Changing an antibody Fv against a KTSC domain

The target is a KTSC domain: MYFYDKCLNQEIIMKKVKSSNISYIGYFESDSLLYICFNETESVYRYKNIPKSLYNKLMEAKSKGTFLSEKIKPFPKKYSYKKLKGGIYAR

The starting Fv, numbered sequentially along each chain, is: VH: QVQLVQSGAEVKKPGASVKVSCKASGYTFTRSPINWVRQATGQGLEWMGGMLPVLNLAGYAQKFQGRVTMTTNTAISTAYMELSSLRSEDTAVYYCVREQVVAMPDYEDEIFDPWGQGTLVTVSS VL: QSVLTQPPSASGTPGQRVTISCSGSSSNIGANGVSWYQQLPGTAPKLLIYSNNNRPSGVPDRFSGSKSGTSASLAIGGLQSEDEADYYCAANEAFGMFGRVFGGGTRLTVL

The predicted pose of the binder on its target:
């Protein structure tokens, strides 16, 4: 599954995950960007300045929603985010 | 500056097909979706579908699924909308419009700007 | 039926303030920015307001927009005869890469 970031002109690989509130997670390593697609709204959020090591910990977490809420969302100056327009698609 | 120029008016019989062209200039054609919106005489605007040329990816309004095809020729910066199995209620002005992303502080929005001049398609027996 | 609900008509006198309402749902106006389009007779629509309350360059500041919950409003202050037009609200759908919904349009008459 994919998401197209129109501002970057970049196709992002989105991985389906087991979570009560997250449906897809993507990571664009060259720019340290984390993409979260939520179940209910299908909205995609892009987080900046996410090191690969933090992304790896998120992907290994038993509760990805809890990890996001405790390790990323509380630090909006460090990991600024923006809600993106678009959707998830298959090739 | 940024411009969308559409093909001329068409007169069609019921059951025929029509293909409207939309030539773009003044921006990077492949990076912005082209949308198609129609308006019957004295009626409102009706979104038909959109096409993102860089991905060759289209999405259609449910009402038009199976009757509409949206394509592009990126070499000449031109989008096409083809509507088949025409009926009298398909008589309308058909607009192409560029979808442009705008960055707000906490979200990205998408706007329709500019619009093509419109193409009148008349379906009559 | 339009997905977004607008009054079919509105009117005002020169110099007055008029408002045009737009009602939607949590999946469109509630989740996404609202745009307004002006359509003068015989012309293509023109972007008037985007992202709820922003004006593109060249749009007079007497045009303003607002959003509350699942409803939006366009206000036109200092009404002028050239404001006589059809006005459409629009919003993106919450789901998918493509999708836009329009209001049914409001015909504004300047008396």
């Amino acid at each position: 599954m994919y998401f197209y970031d129109k501002c970057l002109n970049q196709e992002i690989i989105m991985k389906k995950v087991k979570s009560s509130n997250i449906s897809y997670i993507g990571y664009f390593e060259s720019d340290s960007l984390l993409y979260i697609c939520f179940n209910e709204t299908e909205s995609v959020y892009r987080y900046k300045n996410i090191p690969k090591s933090l992304y790896n910990k998120l992907m290994e977490a038993k509760s990805k929603g809890t990890f996001l809420s405790e390790k990323i969302k509380p630090f909006p100056k460090k990991y600024s985010y923006k809600k993106l327009k678009g959707g998830i698609y298959a090739r | 500056q940024v411009q969308l120029v559409q093909s001329g008016a068409e007169v069609k019989k019921p059951g025929a097909s029509v293909k409207v062209s939309c030539k773009a200039s003044g921006y990077t054609f492949t990076r912005s979706p082209i949308n198609w919106v129609r308006q019957a005489t004295g009626q409102g605007l009706e979104w038909m579908g959109g096409m993102l040329p860089v991905l060759n990816l289209a999405g259609y309004a449910q009402k038009f699924q199976g009757r509409v095809t949206m394509t592009t020729n990126t070499a000449i910066s031109t989008a096409y909308m083809e509507l088949s199995s025409l009926r009298s209620e398909d008589t309308a002005v058909y607009y192409c419009v560029r979808e442009q992303v705008v960055a707000m502080p906490d979200y990205e929005d998408e706007i329709f700007d500019p619009w093509g001049q419109g193409t009148l398609v008349t379906v009559s027996s | 039926q339009s997905v977004l609900t607008q009054p079919p008509s509105a009117s005002g006198t020169p110099g007055q303030r008029v408002t045009i309402s737009c009602s939607g749902s949590s999946s469109n106006i509630g989740a996404n920015g609202v745009s307004w389009y002006q359509q003068l007779p015989g012309t293509a629509p023109k972007l008037l307001i985007y992202s709820n309350n922003n004006r593109p360059s060249g749009v007079p500041d007497r045009f303003s927009g607002s959003k509350s919950g699942t409803s939006a409003s366009l206000a036109i202050g200092g009404l002028q005869s050239e404001d006589e037009a059809d006005y459409y609200c629009a919003a993106n759908e919450a789901f998918g890469m493509f999708g836009r919904v329009f209001g049914g349009g409001t015909r504004l008459t300047v008396l």

All structures and effects described here come from computation, and none has been measured by experiment.

The first trial makes the heavy-chain change L52V, which is predicted to be beneficial and becomes the running best. The shorter valine lies against target Y4, as leucine does. Nearby, heavy-chain T30 and V54 take over from heavy-chain R31 in contacting target N9, and heavy-chain L55 trades target Y89 for E11. The benefit may come from this resettling of the loops.

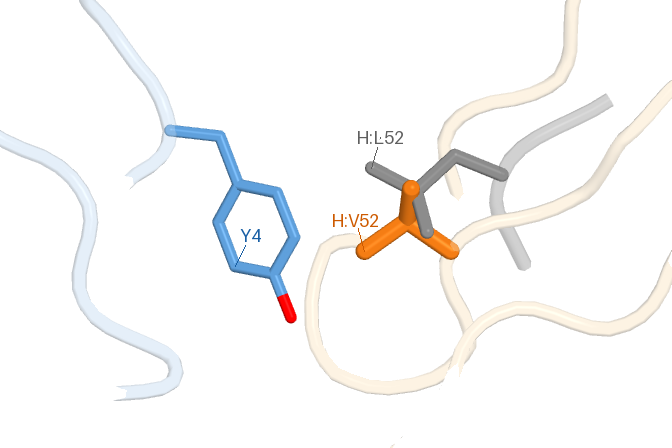
Heavy-chain L52V beside target Y4, with the old side chain in gray, the new one in orange and the target in blue. Throughout, dashed lines are the polar contacts of just the one model drawn; a bond that most other predictions lack is treated as absent in the text.

Trial 2 combines heavy-chain V54S, E99Q and V101Y, ranks far lower and is discarded. Serine hydrogen-bonds to target N9 and tyrosine keeps valine's contacts with target K6 and C7, but uncharged glutamine gives up the salt bridge to K6. The pose also shifts, detaching heavy-chain M104, D106 and Y107 from target K82 and K83. Lost charge and added bulk are both plausible causes.

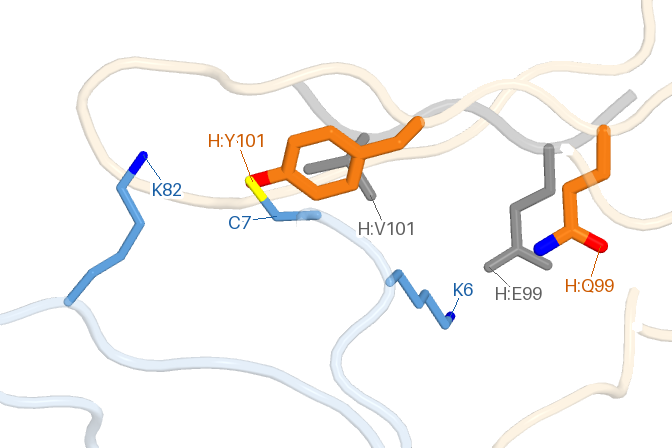
Heavy-chain V101Y and E99Q with target K6, C7 and K82.

In trial 3, light-chain A31R, N32S and M97L are together predicted to be helpful, and all are carried forward. Where alanine only grazes target K83, arginine bonds to it through its main chain and also hydrogen-bonds to the backbone of target T41. Serine brushes target K85. Leucine keeps methionine's contacts with target Y4 and Y89 but loses a backbone hydrogen bond to K6. Light-chain G96 also moves its backbone bond from target K85 to G87. No single change can be credited.

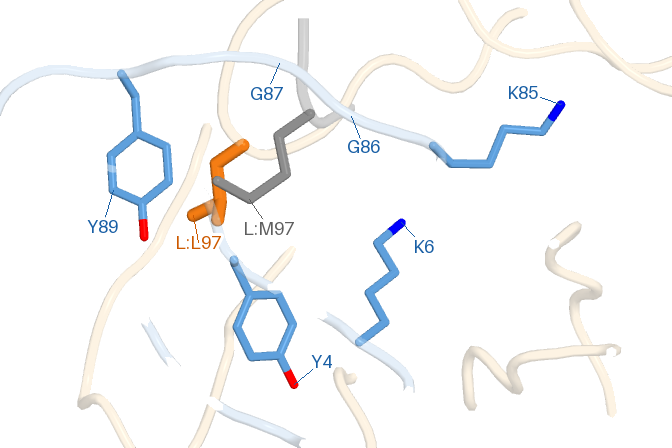
Light-chain M97L among target Y4, K6, K85, G87 and Y89.

Trial 4, heavy-chain E110L alone, is predicted to be strongly deleterious and is dropped. The glutamate forms a salt bridge with target K6, which leucine cannot do. That loss may matter, but the variant yields no reliable model of the complex, so its new contacts are unknown.

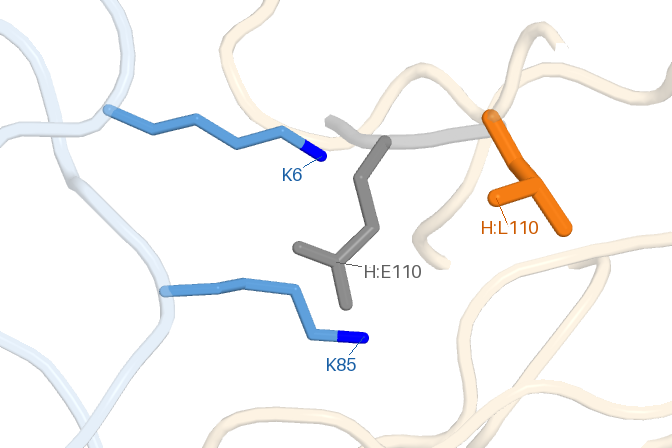
Heavy-chain E110L with target K6 and K85.

Trial 5 joins heavy-chain E110L to light-chain G33S and R100Q, and it ranks higher, becoming the running best. Leucine replaces the salt bridge with packing against target K6 and K85, whose long hydrocarbon stems can accept a nonpolar neighbor. Light-chain S33 hydrogen-bonds to K85, which glycine only skims, while light-chain position 100 has no lasting target contact before or after. Light-chain N92 and L97 gain hydrogen bonds to K85 and K6 respectively, and heavy-chain E108 now meets target C7. The same leucine thus fares very differently in new company, perhaps because K85 is better held, although the light-chain changes are not tested separately.

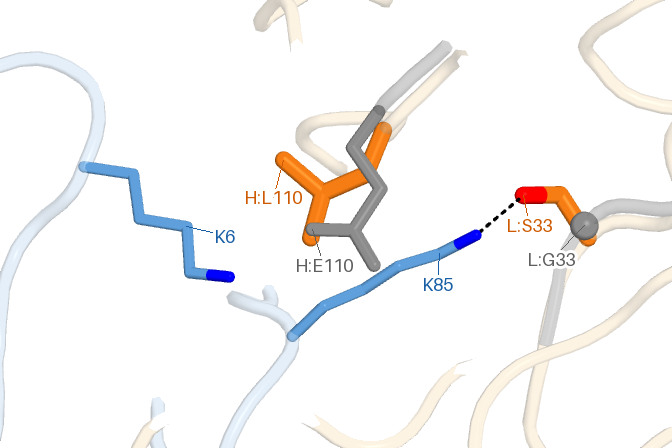
Heavy-chain E110L and light-chain G33S with target K6 and K85.

Light-chain L97I, in trial 6, is predicted to be neutral, so leucine stays. Both isomers rest against target Y4 and Y89 and make a backbone hydrogen bond to K6, suggesting that this aromatic patch accepts more than one hydrophobic shape.

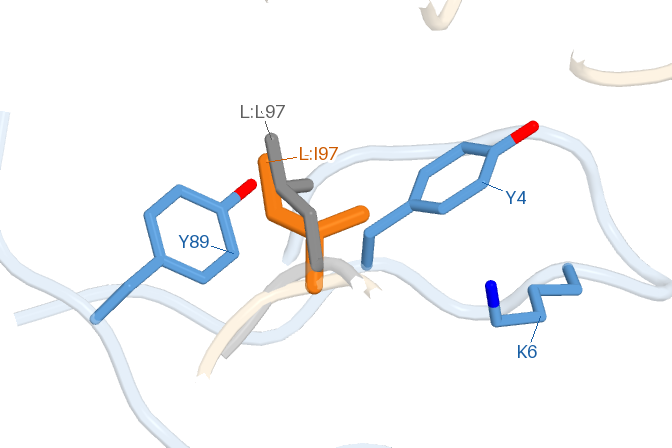
Light-chain L97I beside target Y4, K6 and Y89.

Trial 7 brings heavy-chain E99I together with light-chain R31G and G96D, a set predicted to be very harmful and not kept. Isoleucine loses the packing and salt bridge with target K6, and glycine loses arginine's hydrogen bonds to target T41 and S43. Aspartate preserves the backbone bond to target G87, while light-chain N92 loses its bond to target K85. As in trial 2, a large drop accompanies the removal of heavy-chain E99, which points to its charge without proving the case.

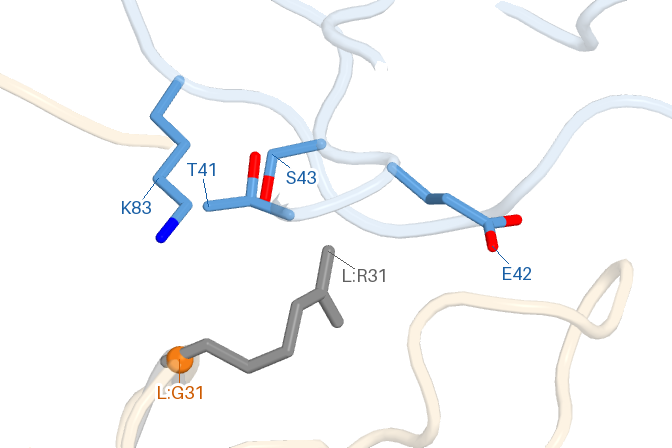
Light-chain R31G with target T41, E42, S43 and K83.

With light-chain F95N, trial 8 ranks about level with the running best, which is unchanged. Either residue bonds to target G87 backbone to backbone, so the aromatic ring appears dispensable.

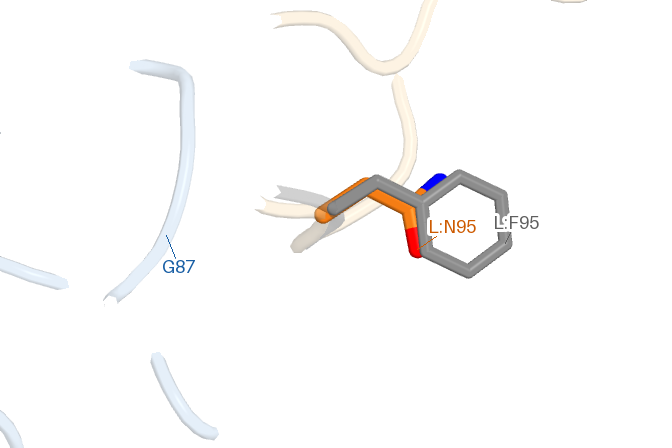
Light-chain F95N next to target G87.

Trial 9 makes heavy-chain R31Y and D106N plus light-chain S32R, ranks lower and is set aside. Heavy-chain position 31 remains in only faint contact, and asparagine keeps aspartate's backbone bond to target K83. The new light-chain arginine, however, puts a positive charge near K83, and neighboring light-chain R31 loses its bonds to target T41, S43 and K83. Repulsion at this lysine-rich stretch is a reasonable inference, though it is not isolated.

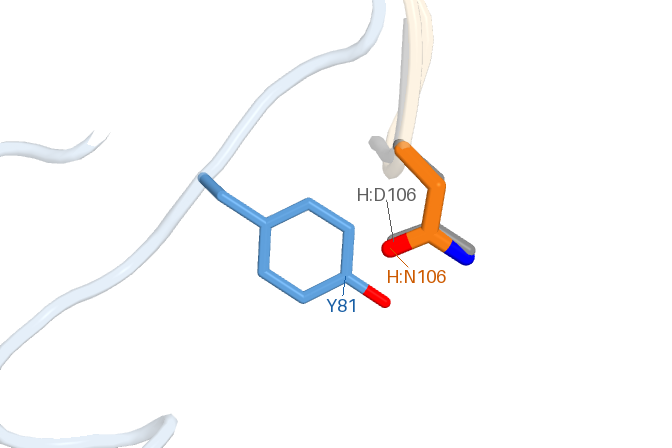
Heavy-chain D106N near target Y81.

In trial 10, light-chain F98Y is predicted to be deleterious, and phenylalanine is retained. Either ring only grazes target K6, yet heavy-chain E108 loses contact with target C7 and light-chain L97 loses its backbone bond to K6. The added hydroxyl may disturb the neighboring loops, since the ring's own contacts do not explain the drop.

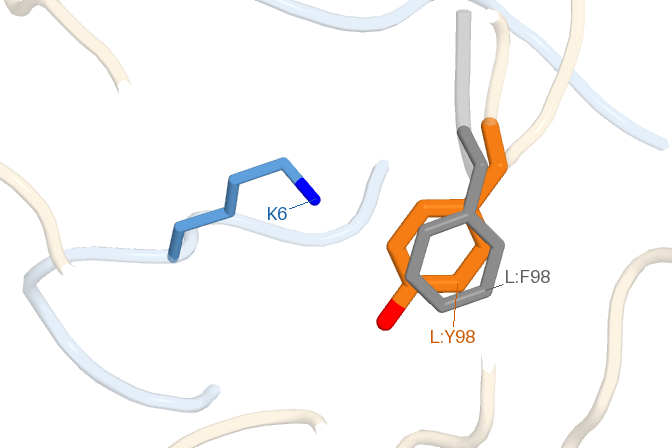
Light-chain F98Y beside target K6.

Trial 11, light-chain G96Y, is predicted to be harmless but is not adopted. The backbone bond to target G87 survives and the ring adds packing against target Y89, while light-chain N92 loses its hydrogen bond to target K85. Gain and loss may simply cancel.

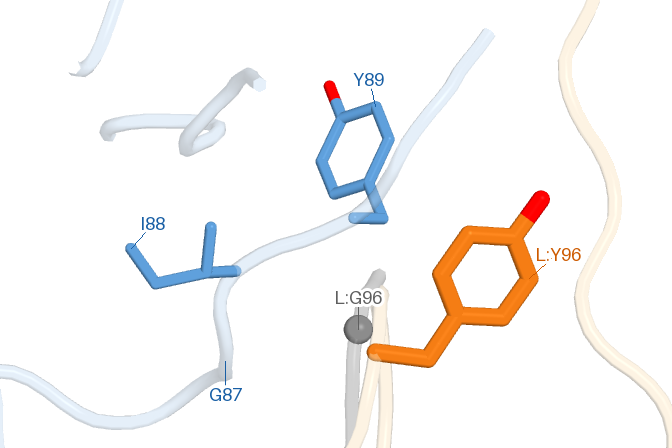
Light-chain G96Y with target G87, I88 and Y89.

Heavy-chain V52M, E108L and L110D make up trial 12, which ranks far lower and leaves the running best in place. Methionine still touches target Y4, and aspartate restores a salt bridge to target K6. Leucine at 108 keeps the backbone bond to target K83 and removes an acid from beside target D5, but sacrifices the salt bridge to target R46. Heavy-chain T30 and V101 also lose hold of target N9 and C7 respectively. The new salt bridge evidently does not offset the rest, and the missing R46 pairing is one suspect.

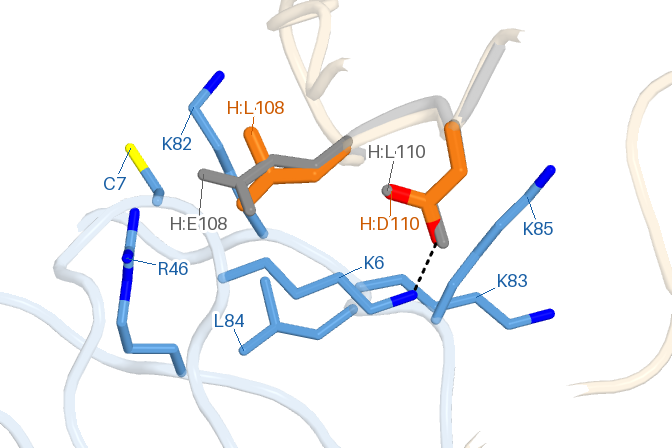
Heavy-chain E108L and L110D among target K6, R46, K82, L84 and K85.

Trial 13 introduces light-chain N92Y, which is predicted to be neutral, so asparagine remains. Tyrosine hydrogen-bonds to target K6 instead of K85 and lies along K85 and G86, while light-chain R31 loses its bond to target S43. The two arrangements seem about equally useful.

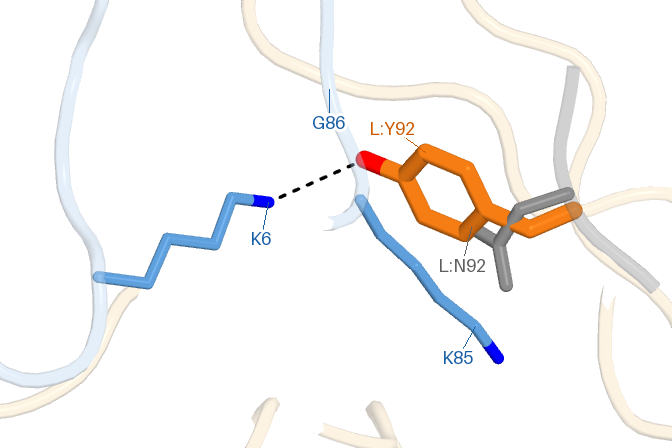
Light-chain N92Y with target K6, K85 and G86.

Light-chain R31L, in trial 14, ranks about the same and is not carried forward. Leucine exchanges the hydrogen bonds to target T41 and S43 for packing against T41, and keeps the backbone bond to target K83. Arginine's polar contacts therefore look replaceable, so their loss alone is unlikely to explain trial 7, although glycine there offers no packing in return.

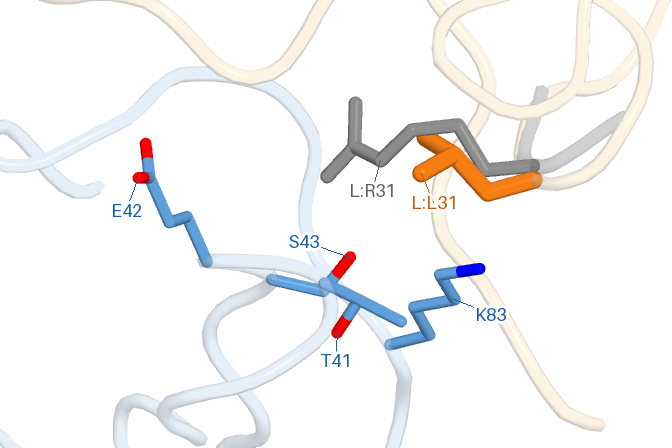
Light-chain R31L with target T41, E42, S43 and K83.

Trial 15 combines heavy-chain T30D, P33Y and E108Y, is predicted to be strongly deleterious and is rejected. Aspartate loses threonine's backbone bond to target N9, while tyrosine at 33 engages target Y4, K6 and N9 where proline only brushes Y4. Tyrosine at 108 keeps the packing and backbone bond, but offers target R46 a hydrogen bond in place of a salt bridge. Taken with trial 12, this suggests that the charge of heavy-chain E108 matters, though neither trial isolates it.

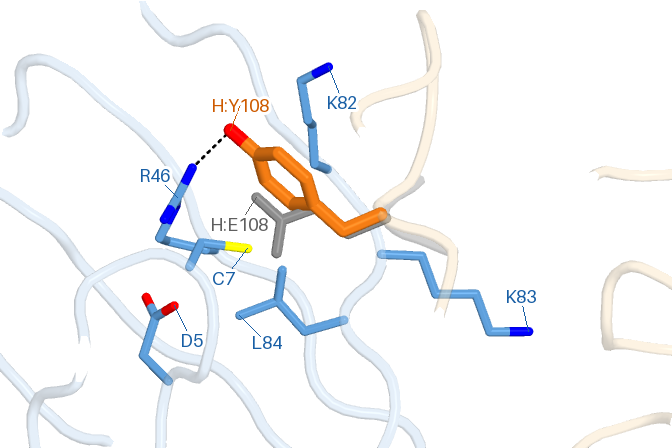
Heavy-chain E108Y among target D5, C7, R46, K83 and L84.

The best design overall comes from trial 5 and ranks far higher than the start, with a confidently predicted interface. It carries heavy-chain L52V and E110L and light-chain A31R, N32S, G33S, M97L and R100Q.

Its sequence is: VH: QVQLVQSGAEVKKPGASVKVSCKASGYTFTRSPINWVRQATGQGLEWMGGMVPVLNLAGYAQKFQGRVTMTTNTAISTAYMELSSLRSEDTAVYYCVREQVVAMPDYEDLIFDPWGQGTLVTVSS VL: QSVLTQPPSASGTPGQRVTISCSGSSSNIGRSSVSWYQQLPGTAPKLLIYSNNNRPSGVPDRFSGSKSGTSASLAIGGLQSEDEADYYCAANEAFGLFGQVFGGGTRLTVL

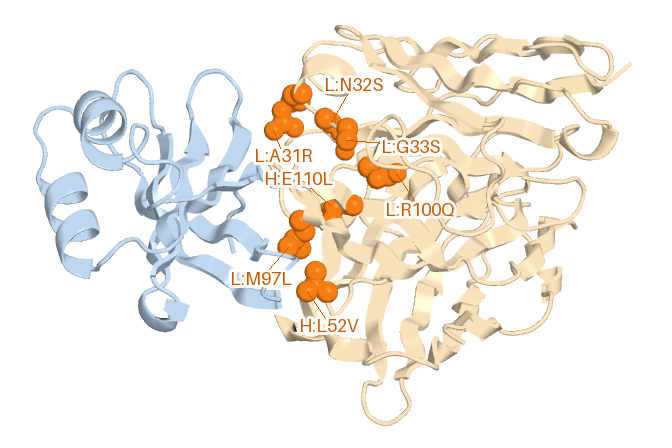
The whole final complex, with the target in pale blue, the binder in pale orange and the changed side chains as orange spheres.

Against this target, the predictions favor glutamates at heavy-chain 99 and 108, paired with target K6 and R46. Every design lacking either ranks far lower, though always with other changes present. The favored design surrounds target K85 with acidic heavy-chain D109, nonpolar heavy-chain L110 and hydrogen-bonding light-chain S33 and N92. Target Y4 and Y89 suit aliphatic side chains at heavy-chain 52, 55 and 57 and light-chain 97, with valine preferred to leucine at 52.

Backbone bonds tie heavy-chain 104, 106 and 108 to the target strand at K82 and K83, and light-chain 95 and 96 to target G87. These light-chain positions each tolerate a quite different side chain, as do light-chain 31 and 92. The predictions argue against tyrosine at light-chain 98 and against leucine at heavy-chain 110 without its accompanying light-chain changes. More tentatively, they disfavor neutralizing heavy-chain E99 or E108 and adding positive charge at light-chain 32, close to target K83.